Designing an antibody against a ThiS family domain protein

The target is a putative ThiS family domain protein from bacteria.

Target sequence: MTPSGGLAMNIVLSGVLQKYAQYQREHSLAAETVQEAIQLLVGRFPAMGNVLLDSAGHPRKVHRMFLNGHQISPEQVGQCVKQEDRLEILTAIAGG

Starting antibody Fv, with its heavy chain (HC) and light chain (LC) each numbered sequentially: VH: QVQLVQSGAEVKKPGSSVKVSCKASGGTSSNNLISWVRQAPGQGLEYLGWIVMLLDDTKYNEKFKGRVTITADKSTSTAYMELSSLRSEDTAVYYCARSDEIDEIYLPFAYWGQGTMVTVSS VL: DVVMTQSPLSLPVTLGQPASISCRSSQSFLYRSAINIFYWFQQRPGQSPRRLIYKISKRDSGVPDRFSGSGSGTDFTLKISRVEAEDVGVYYCMQSPGVNYTFGQGTKLEIK

The two are predicted to dock like this:
Amino acid sequence: MTPSGGLAMNIVLSGVLQKYAQYQREHSLAAETVQEAIQLLVGRFPAMGNVLLDSAGHPRKVHRMFLNGHQISPEQVGQCVKQEDRLEILTAIAGG
Amino acid sequence: QVQLVQSGAEVKKPGSSVKVSCKASGGTSSNNLISWVRQAPGQGLEYLGWIVMLLDDTKYNEKFKGRVTITADKSTSTAYMELSSLRSEDTAVYYCARSDEIDEIYLPFAYWGQGTMVTVSS
Amino acid sequence: DVVMTQSPLSLPVTLGQPASISCRSSQSFLYRSAINIFYWFQQRPGQSPRRLIYKISKRDSGVPDRFSGSGSGTDFTLKISRVEAEDVGVYYCMQSPGVNYTFGQGTKLEIK
Repeated sequence: MTPSGGLAMNIVLSGVLQKYAQYQREHSLAAETVQEAIQLLVGRFPAMGNVLLDSAGHPRKVHRMFLNGHQISPEQVGQCVKQEDRLEILTAIAGG
Repeated sequence: QVQLVQSGAEVKKPGSSVKVSCKASGGTSSNNLISWVRQAPGQGLEYLGWIVMLLDDTKYNEKFKGRVTITADKSTSTAYMELSSLRSEDTAVYYCARSDEIDEIYLPFAYWGQGTMVTVSS
Repeated sequence: DVVMTQSPLSLPVTLGQPASISCRSSQSFLYRSAINIFYWFQQRPGQSPRRLIYKISKRDSGVPDRFSGSGSGTDFTLKISRVEAEDVGVYYCMQSPGVNYTFGQGTKLEIK
């Protein structure tokens, strides 16, 4: 329903990642930065951490991220977010 | 009220395996973690791995190079940690710990078992 | 891999006096709110560890308010405003920036 705290951004997962989030595509998170939003998502779905993050807690480079349609790199996750910002996470298919 | 009860102490020979159980009373939600940590005598805490019980999803500390296997029996709310190819340096107290849920996120190590002493000696 | 370094390793304290334990992470983070990645634990003699602090500064249920946590970046601190006899034990920091958990080596607090 309505997110706690009133300030929510959204993470939108590709089909590959949805498996680890109970097949839910969109997730509202009360976060101040992209990194915090990702950490909150992994806190809700701990199994996703294996796929989404490396051992140092950074997003794996196989996942491409788009904040409001603009691609960002793993080095840019400290970037601030505001209410209704939309982060899409798309996973490249390996091996092909 | 969550309580974690572990199986009893074990004495093992080098090269053998040990399997420690951890039964959680008070129920388990779909995303709770059961984590395993050990503590050698006089030493600090060392992480072994975790399982998300209802998904059978696991993560292991790479230092054990496949010697650790973590499993779960959902019907009994029991997690298991098996350590194979035992060495004397594996002598330790082994703990399980379960996550809690605060503000819709799962935080690790909220509830701890009593510990299981495993002694490896020839 | 992340390394957590605690200081001091041994901390004798006079009853009723404050105590401070530092923990330094080998890895820095881009933002200052480490909501779900930094924790403090207490292990009393002969007992299992107990989580004291989560999210850098939040006390777990039942933890006395004389315990406080703070920090940001790579530097974190646990403070006890007035040490009591029941506070004897070993204190561990822990960080989980990813899917692994890394404990500090421990700080043994004892009454002198």

All structures and binding outcomes described here are computer predictions, not measurements.

Q: Would you expect HC D57A + LC Y31K to destabilise the complex?

A: Yes, it is likely destabilised. In the starting design, HC D57 touches target A47 and hydrogen bonds to target N50, while LC Y31 rests against target Q35 and Q39. Alanine cannot make that side-chain bond, and lysine lacks the flat ring. Either loss could matter, but the mutant cannot be placed reliably on the target.

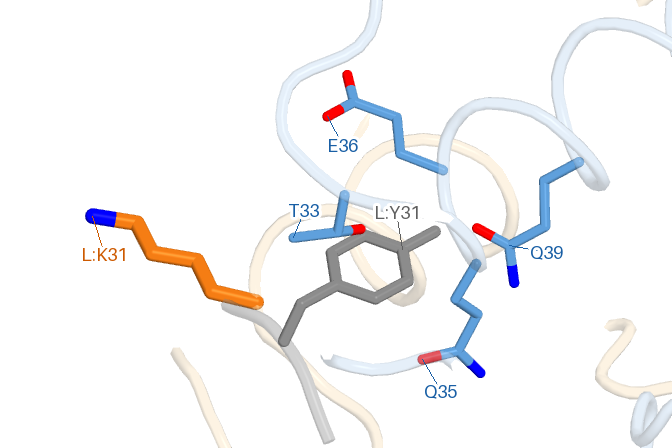
LC Y31K overlaid on the earlier pose near target T33, Q35, E36 and Q39, with the old side chain gray, the new one orange and target residues blue. Only one of the repeated predictions is pictured each time, with dashes for its possible hydrogen bonds; a bond that most other predictions lack is treated as absent in the text.

Q: Consider HC W50Q + HC E104F. Does it raise, lower or preserve binding?

A: It lowers predicted binding. The pair removes a large ring lying against target N50 and a salt bridge to target R44. No dependable binding position emerges, so neither loss can be singled out.

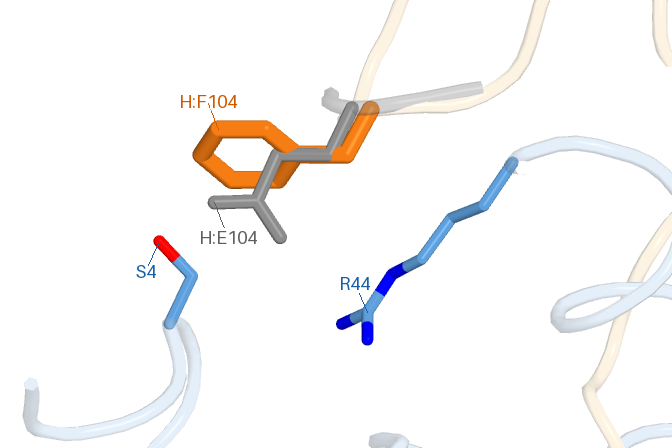
HC E104F overlaid on the earlier pose, with target S4 and R44.

Q: Does HC L55D + LC I37T make the antibody less effective at binding?

A: Yes, it is predicted to be less effective. HC L55 only grazes target A47, and LC I37 has no consistent target contact. An acid beside the nonpolar A47 may be costly, but the new pose is uncertain and the contacts explain little.

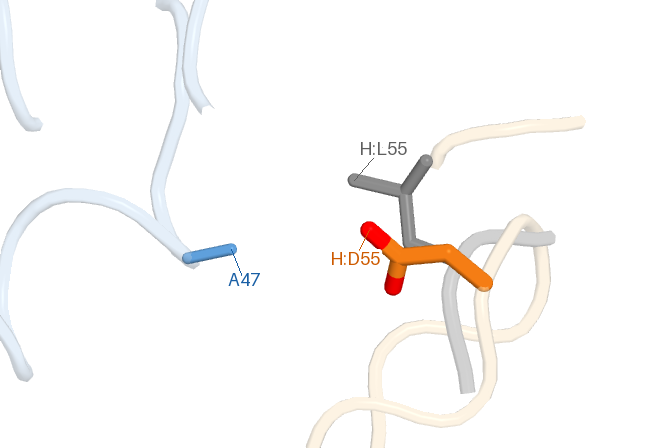
HC L55D overlaid on the earlier pose, with target A47.

Q: Does HC L33T + LC Y31D weaken or strengthen binding?

A: It weakens modelled binding and leaves the docking unclear. HC L33 only brushes target P46, whereas LC Y31 offers a broad face to target Q35 and Q39. A short, charged aspartate is probably a poor substitute for that face, though both mutations may contribute.

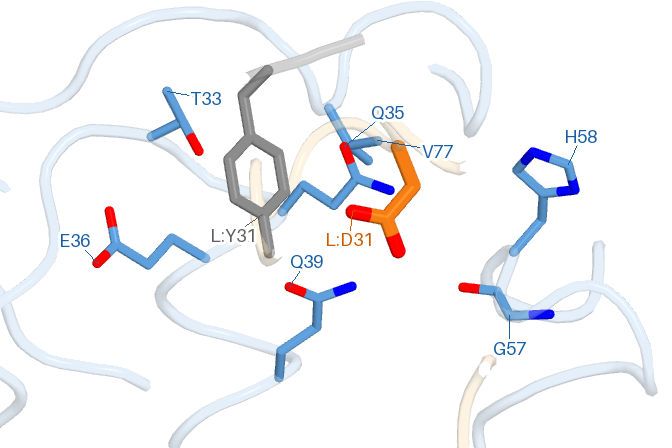
LC Y31D overlaid on the earlier pose, with target residues including Q35, E36 and Q39.

Q: Is the interaction likely to be reinforced by HC S30Y + LC L30T + LC Y31H?

A: No, it is likely undermined. HC S30 sits at the fringe near target Q22, as does LC L30 near target Q35 and G78. Histidine keeps a ring at LC 31, but a smaller, more polar one that may cover target Q35 and Q39 less well. The new contacts are too uncertain to check.

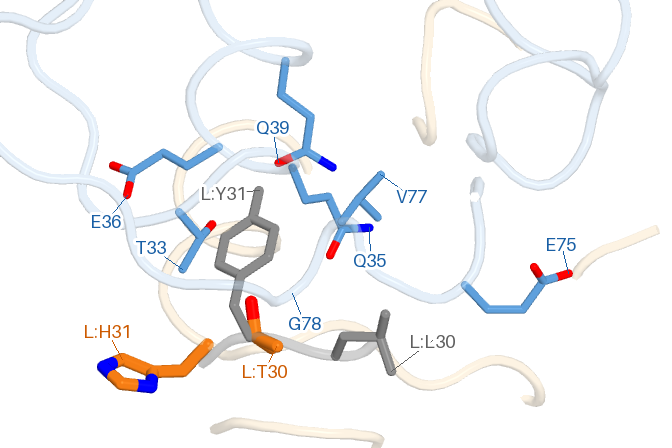
LC Y31H + LC L30T overlaid on the earlier pose, with target residues including Q35, Q39 and G78.

Q: Would you expect HC I105L + HC Y106P to destabilise the complex?

A: Yes, it is likely destabilised, with no trustworthy pose. HC I105 lies against target L40 and G43, and HC Y106 meets target P46 while forming a backbone-to-backbone hydrogen bond with G43. Proline has no amide hydrogen and restricts loop shape, so it may disrupt that pairing. Leucine's different branching could also alter the fit.

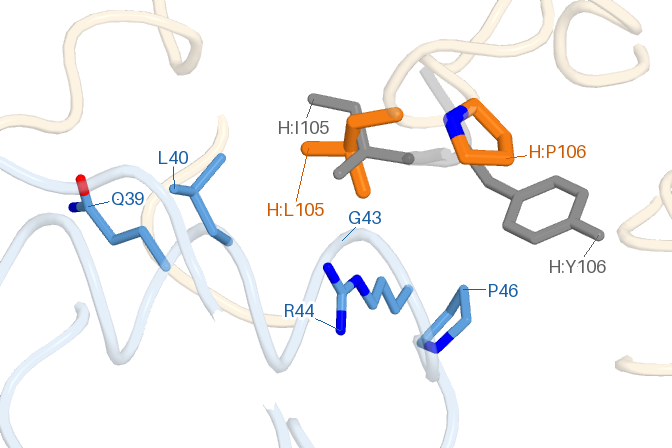
HC Y106P + HC I105L overlaid on the earlier pose, with target Q39, L40, G43, R44 and P46.

Q: Consider LC F29Y + LC L30W. Does binding rise, fall or hold?

A: It is predicted to fall. LC F29 only skims target A56, and LC L30 skims target Q35 and G78. Bulkier replacements might disturb their loop, but without a reliable placement the cause stays open.

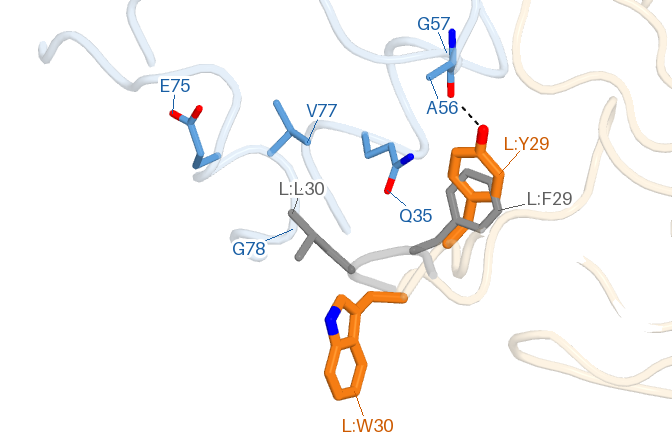
LC L30W + LC F29Y, with target residues including Q35, A56 and G78.

Q: Does LC L30S + LC Y31L render the antibody less effective at binding?

A: Yes, according to the prediction, which finds no convincing pose. Serine shortens a marginal residue, while leucine keeps LC 31 hydrophobic but drops the ring and hydroxyl. Hydrophobicity alone may not be enough beside the polar target Q35 and Q39.

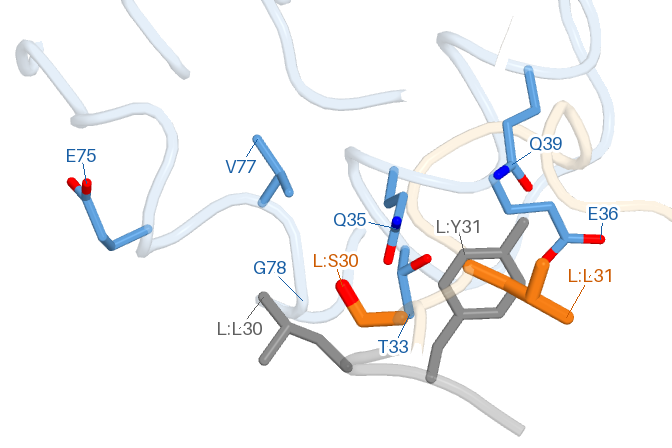
LC Y31L + LC L30S overlaid on the earlier pose, with target residues including Q35, Q39 and G78.

Q: Does HC N31T + HC L33M weaken or strengthen binding?

A: It is expected to weaken it. HC N31 lightly touches target Q22, R44, F45 and P46, and HC L33 just reaches P46. Such faint contacts do not explain the result, and the mutant's position is unresolved. The starting design remains the current lead.

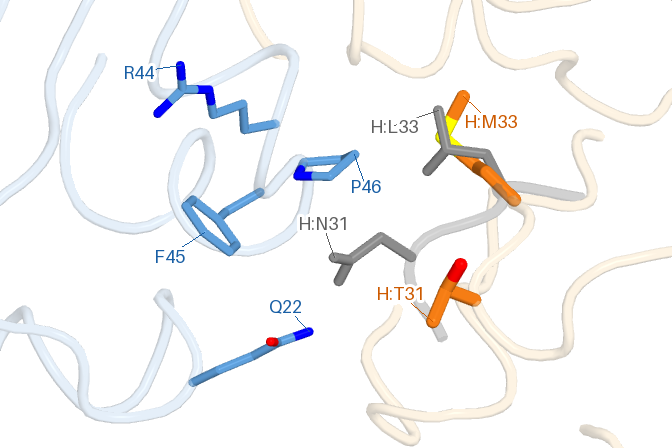
HC N31T + HC L33M overlaid on the earlier pose, with target Q22, R44, F45 and P46.

Q: Is the interaction likely to be reinforced by HC D57S + HC I105Y?

A: Yes, it is likely reinforced by a wide margin. HC Y105 keeps isoleucine's contacts with target L40 and G43 and adds packing and a hydrogen bond with target R44. HC S57 still touches target A47 but gives up the bond to N50. Elsewhere, LC S33 gains a backbone hydrogen bond to target E36, while LC I35 loses its contact there.

Tyrosine's ring and polar tip plausibly suit a patch that combines leucine and arginine, although its effect is not isolated from the serine's. This design becomes the current lead.

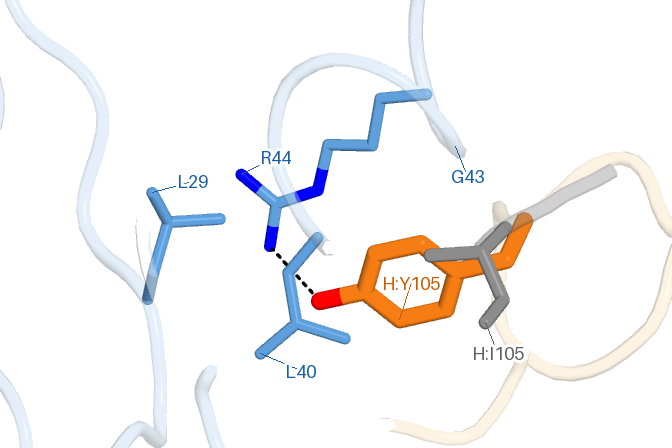
HC I105Y, with target L29, L40, G43 and R44.

Q: Would you expect HC E104G + LC Y31L + LC A34G to destabilise the complex?

A: Yes, it is likely destabilised severely. In the current lead, HC E104 touches target M1 and pairs with R44, LC Y31 covers target Q35, E36 and Q39, and LC A34 meets target E36 and L40. Trimming these side chains while adding flexible glycines may loosen both loops. No reliable arrangement is found.

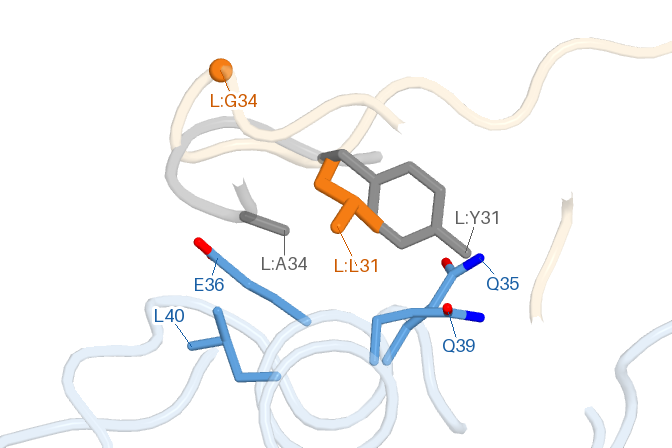
LC Y31L + LC A34G, with target Q35, E36, Q39 and L40.

Q: Consider HC Y106V + LC G98L. Does it raise, lower or preserve binding?

A: It roughly preserves predicted binding. HC V106 loses contact with target R44 but keeps P46 and the backbone bond to G43. LC L98 trades a backbone hydrogen bond to target Q39 for packing against Q39, L53 and G57. HC S57 gains a bond to target N50, while LC N36 and LC I37 lose contacts with target Q39. Gains and losses seem to cancel, and the current lead stays.

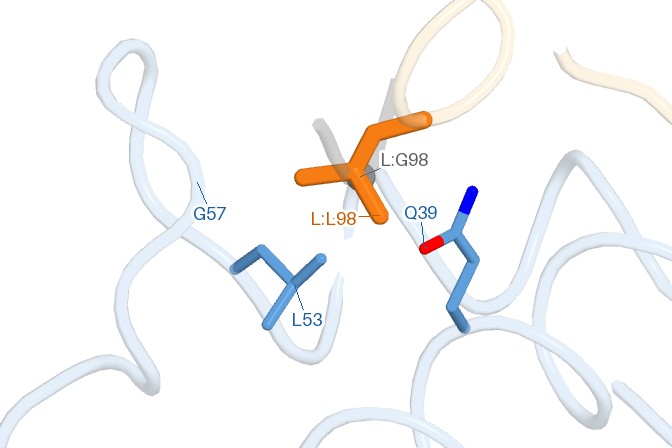
LC G98L, with target Q39, L53 and G57.

Q: Does HC V52E + HC Y106F + LC N36S make the antibody less effective at binding?

A: Yes, it is predicted to be far less effective. HC F106 keeps tyrosine's contacts, which points suspicion elsewhere. LC N36 packs against and hydrogen bonds to target Q39, which the shorter serine hardly reaches. At HC 52, a valine against target A47 becomes a charged glutamate against the nonpolar P46, a probable mismatch. The pose shifts, and LC Y31 loses target E36 and Q39.

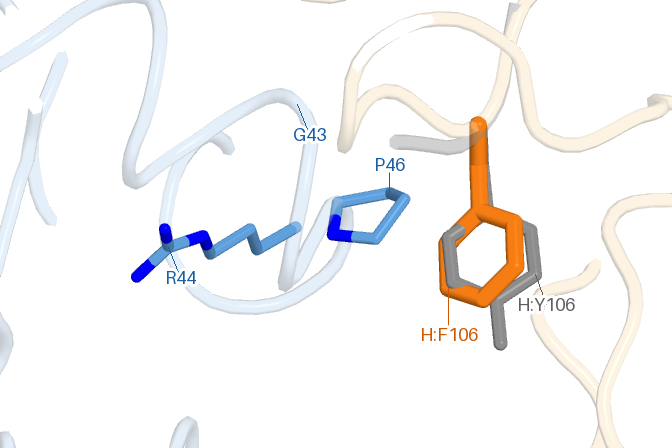
HC Y106F, with target G43, R44 and P46.

Q: Does HC N31Q + HC E104G + HC Y106V weaken or strengthen binding?

A: It strengthens computed binding. The longer HC Q31 meets target F45 instead of P46, and HC V106 retains target P46 and the G43 backbone bond while releasing R44. New hydrogen bonds join HC S30 to target Q22 and LC Y31 to target Q35.

HC G104 gives up target M1 and the R44 salt bridge, so that bridge appears dispensable here. Glycine may let the loop settle differently, but no single mutation can take the credit. All three carry forward into the current lead.

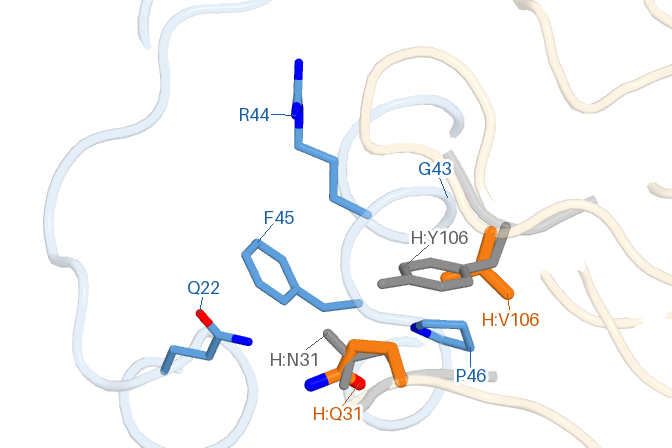
HC Y106V + HC N31Q, with target Q22, G43, R44, F45 and P46.

Q: Is the interaction likely to be reinforced by LC A34G + LC P97L?

A: No, it is likely undermined. LC L97 makes fuller contact with target Q39 than proline does, but LC G34 loses alanine's backbone hydrogen bond to target E36 and only grazes L40. Bonds from LC S33 to target A30 and E36 also disappear, as does that from HC Y105 to target R44. Glycine may slacken the loop more than new packing by LC R32 and LC I35 can offset.

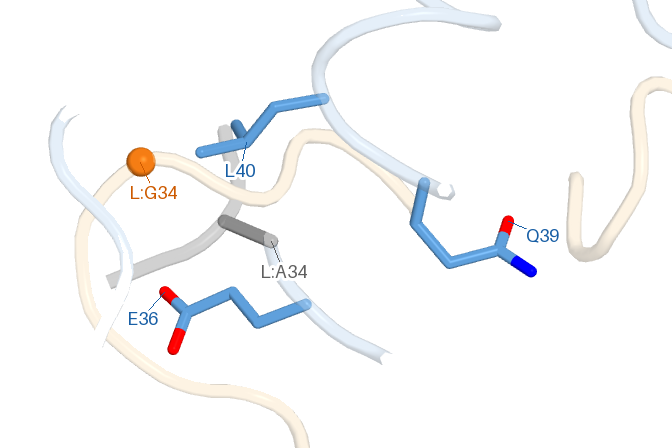
LC A34G, with target E36, Q39 and L40.

Q: Would you expect HC W50I + LC Q27L to destabilise the complex?

A: Yes, it is likely destabilised. HC I50 still touches target N50, and LC L27 loses only a faint contact with target H58, yet the antibody adopts a different pose. Tryptophan's bulk may help set the orientation, though these contacts alone do not show why.

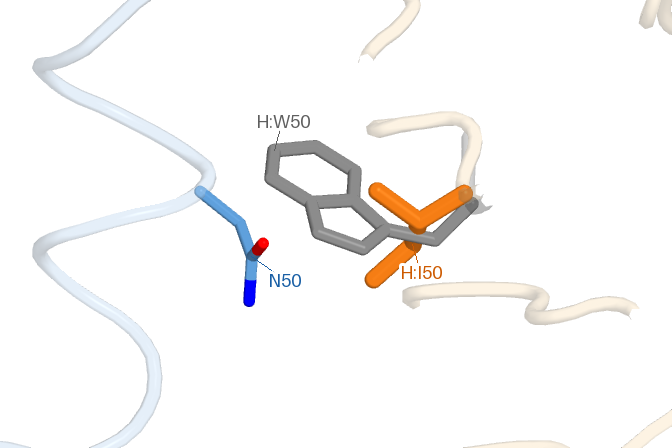
HC W50I, with the old binder overlaid on the new pose beside target N50.

Q: Consider LC P97L + LC G98L. Does it raise, lower or preserve binding?

A: It raises predicted binding. LC L97 turns a glancing contact with target Q39 into packing, and LC L98 exchanges its backbone bond to Q39 for contacts with target Q39, V42 and L53. The pose shifts, bringing HC Q31 against target Q22, LC L30 against target E36 and LC R32 against target A30. Hydrogen bonds from HC Y105 to target R44 and LC Y31 to target Q35 are lost.

Covering the hydrophobic V42 and L53 may outweigh those losses. Each leucine appears earlier in other company without a gain, so context seems to matter. Both are kept.

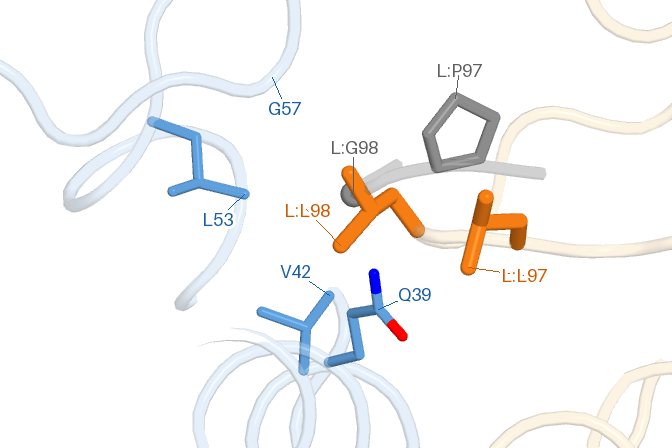
LC G98L + LC P97L, with target Q39, V42, L53 and G57.

That design is the best overall, with a confidently modelled interface and far better predicted binding than the start. It carries HC N31Q + HC D57S + HC E104G + HC I105Y + HC Y106V + LC P97L + LC G98L.

Final sequence: VH: QVQLVQSGAEVKKPGSSVKVSCKASGGTSSQNLISWVRQAPGQGLEYLGWIVMLLDSTKYNEKFKGRVTITADKSTSTAYMELSSLRSEDTAVYYCARSDEIDGYVLPFAYWGQGTMVTVSS VL: DVVMTQSPLSLPVTLGQPASISCRSSQSFLYRSAINIFYWFQQRPGQSPRRLIYKISKRDSGVPDRFSGSGSGTDFTLKISRVEAEDVGVYYCMQSLLVNYTFGQGTKLEIK

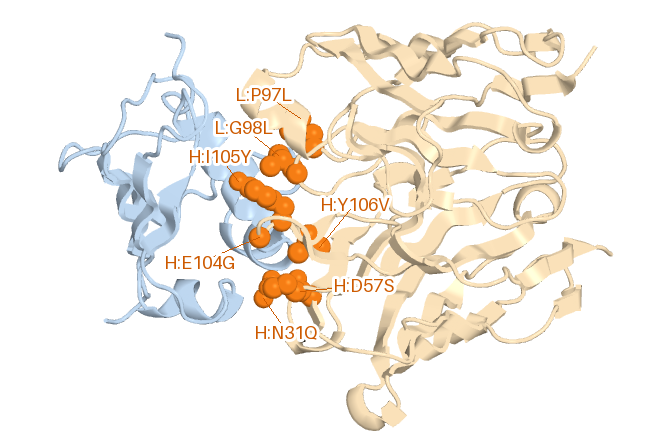
The whole final complex, with the target pale blue, the binder pale orange and side chains that differ from the start as orange spheres.

So what does this target want? The predictions favor covering its largely helical stretch from E36 to N50. On the heavy chain, that means tyrosine at HC 105 against target L40, G43 and R44, and a residue at HC 106 that covers target P46 and keeps the backbone bond to G43, for which valine suffices. Around them, a long polar HC Q31 reaches target Q22 and F45, bulky HC W50 and nonpolar HC L55 cover target P46 and A47, and small polar HC S57 and the HC T58 backbone bond to target N50.

On the light chain, the predictions favor leucines at LC 97 and 98 over target Q39, V42 and L53, with LC V99 on target P46. They also favor a loop that lets LC R32 and LC S33 make backbone bonds to target E36, with the serine also bonding to Q39.

The warnings all come from combined mutations, so they are tentative. The predictions disfavor acids at HC 52 and 55, proline at HC 106, smaller residues at HC 50, glycine at LC 34 and serine at LC 36. Every design replacing LC Y31 also fares worse, although that tyrosine is not among the main final contacts.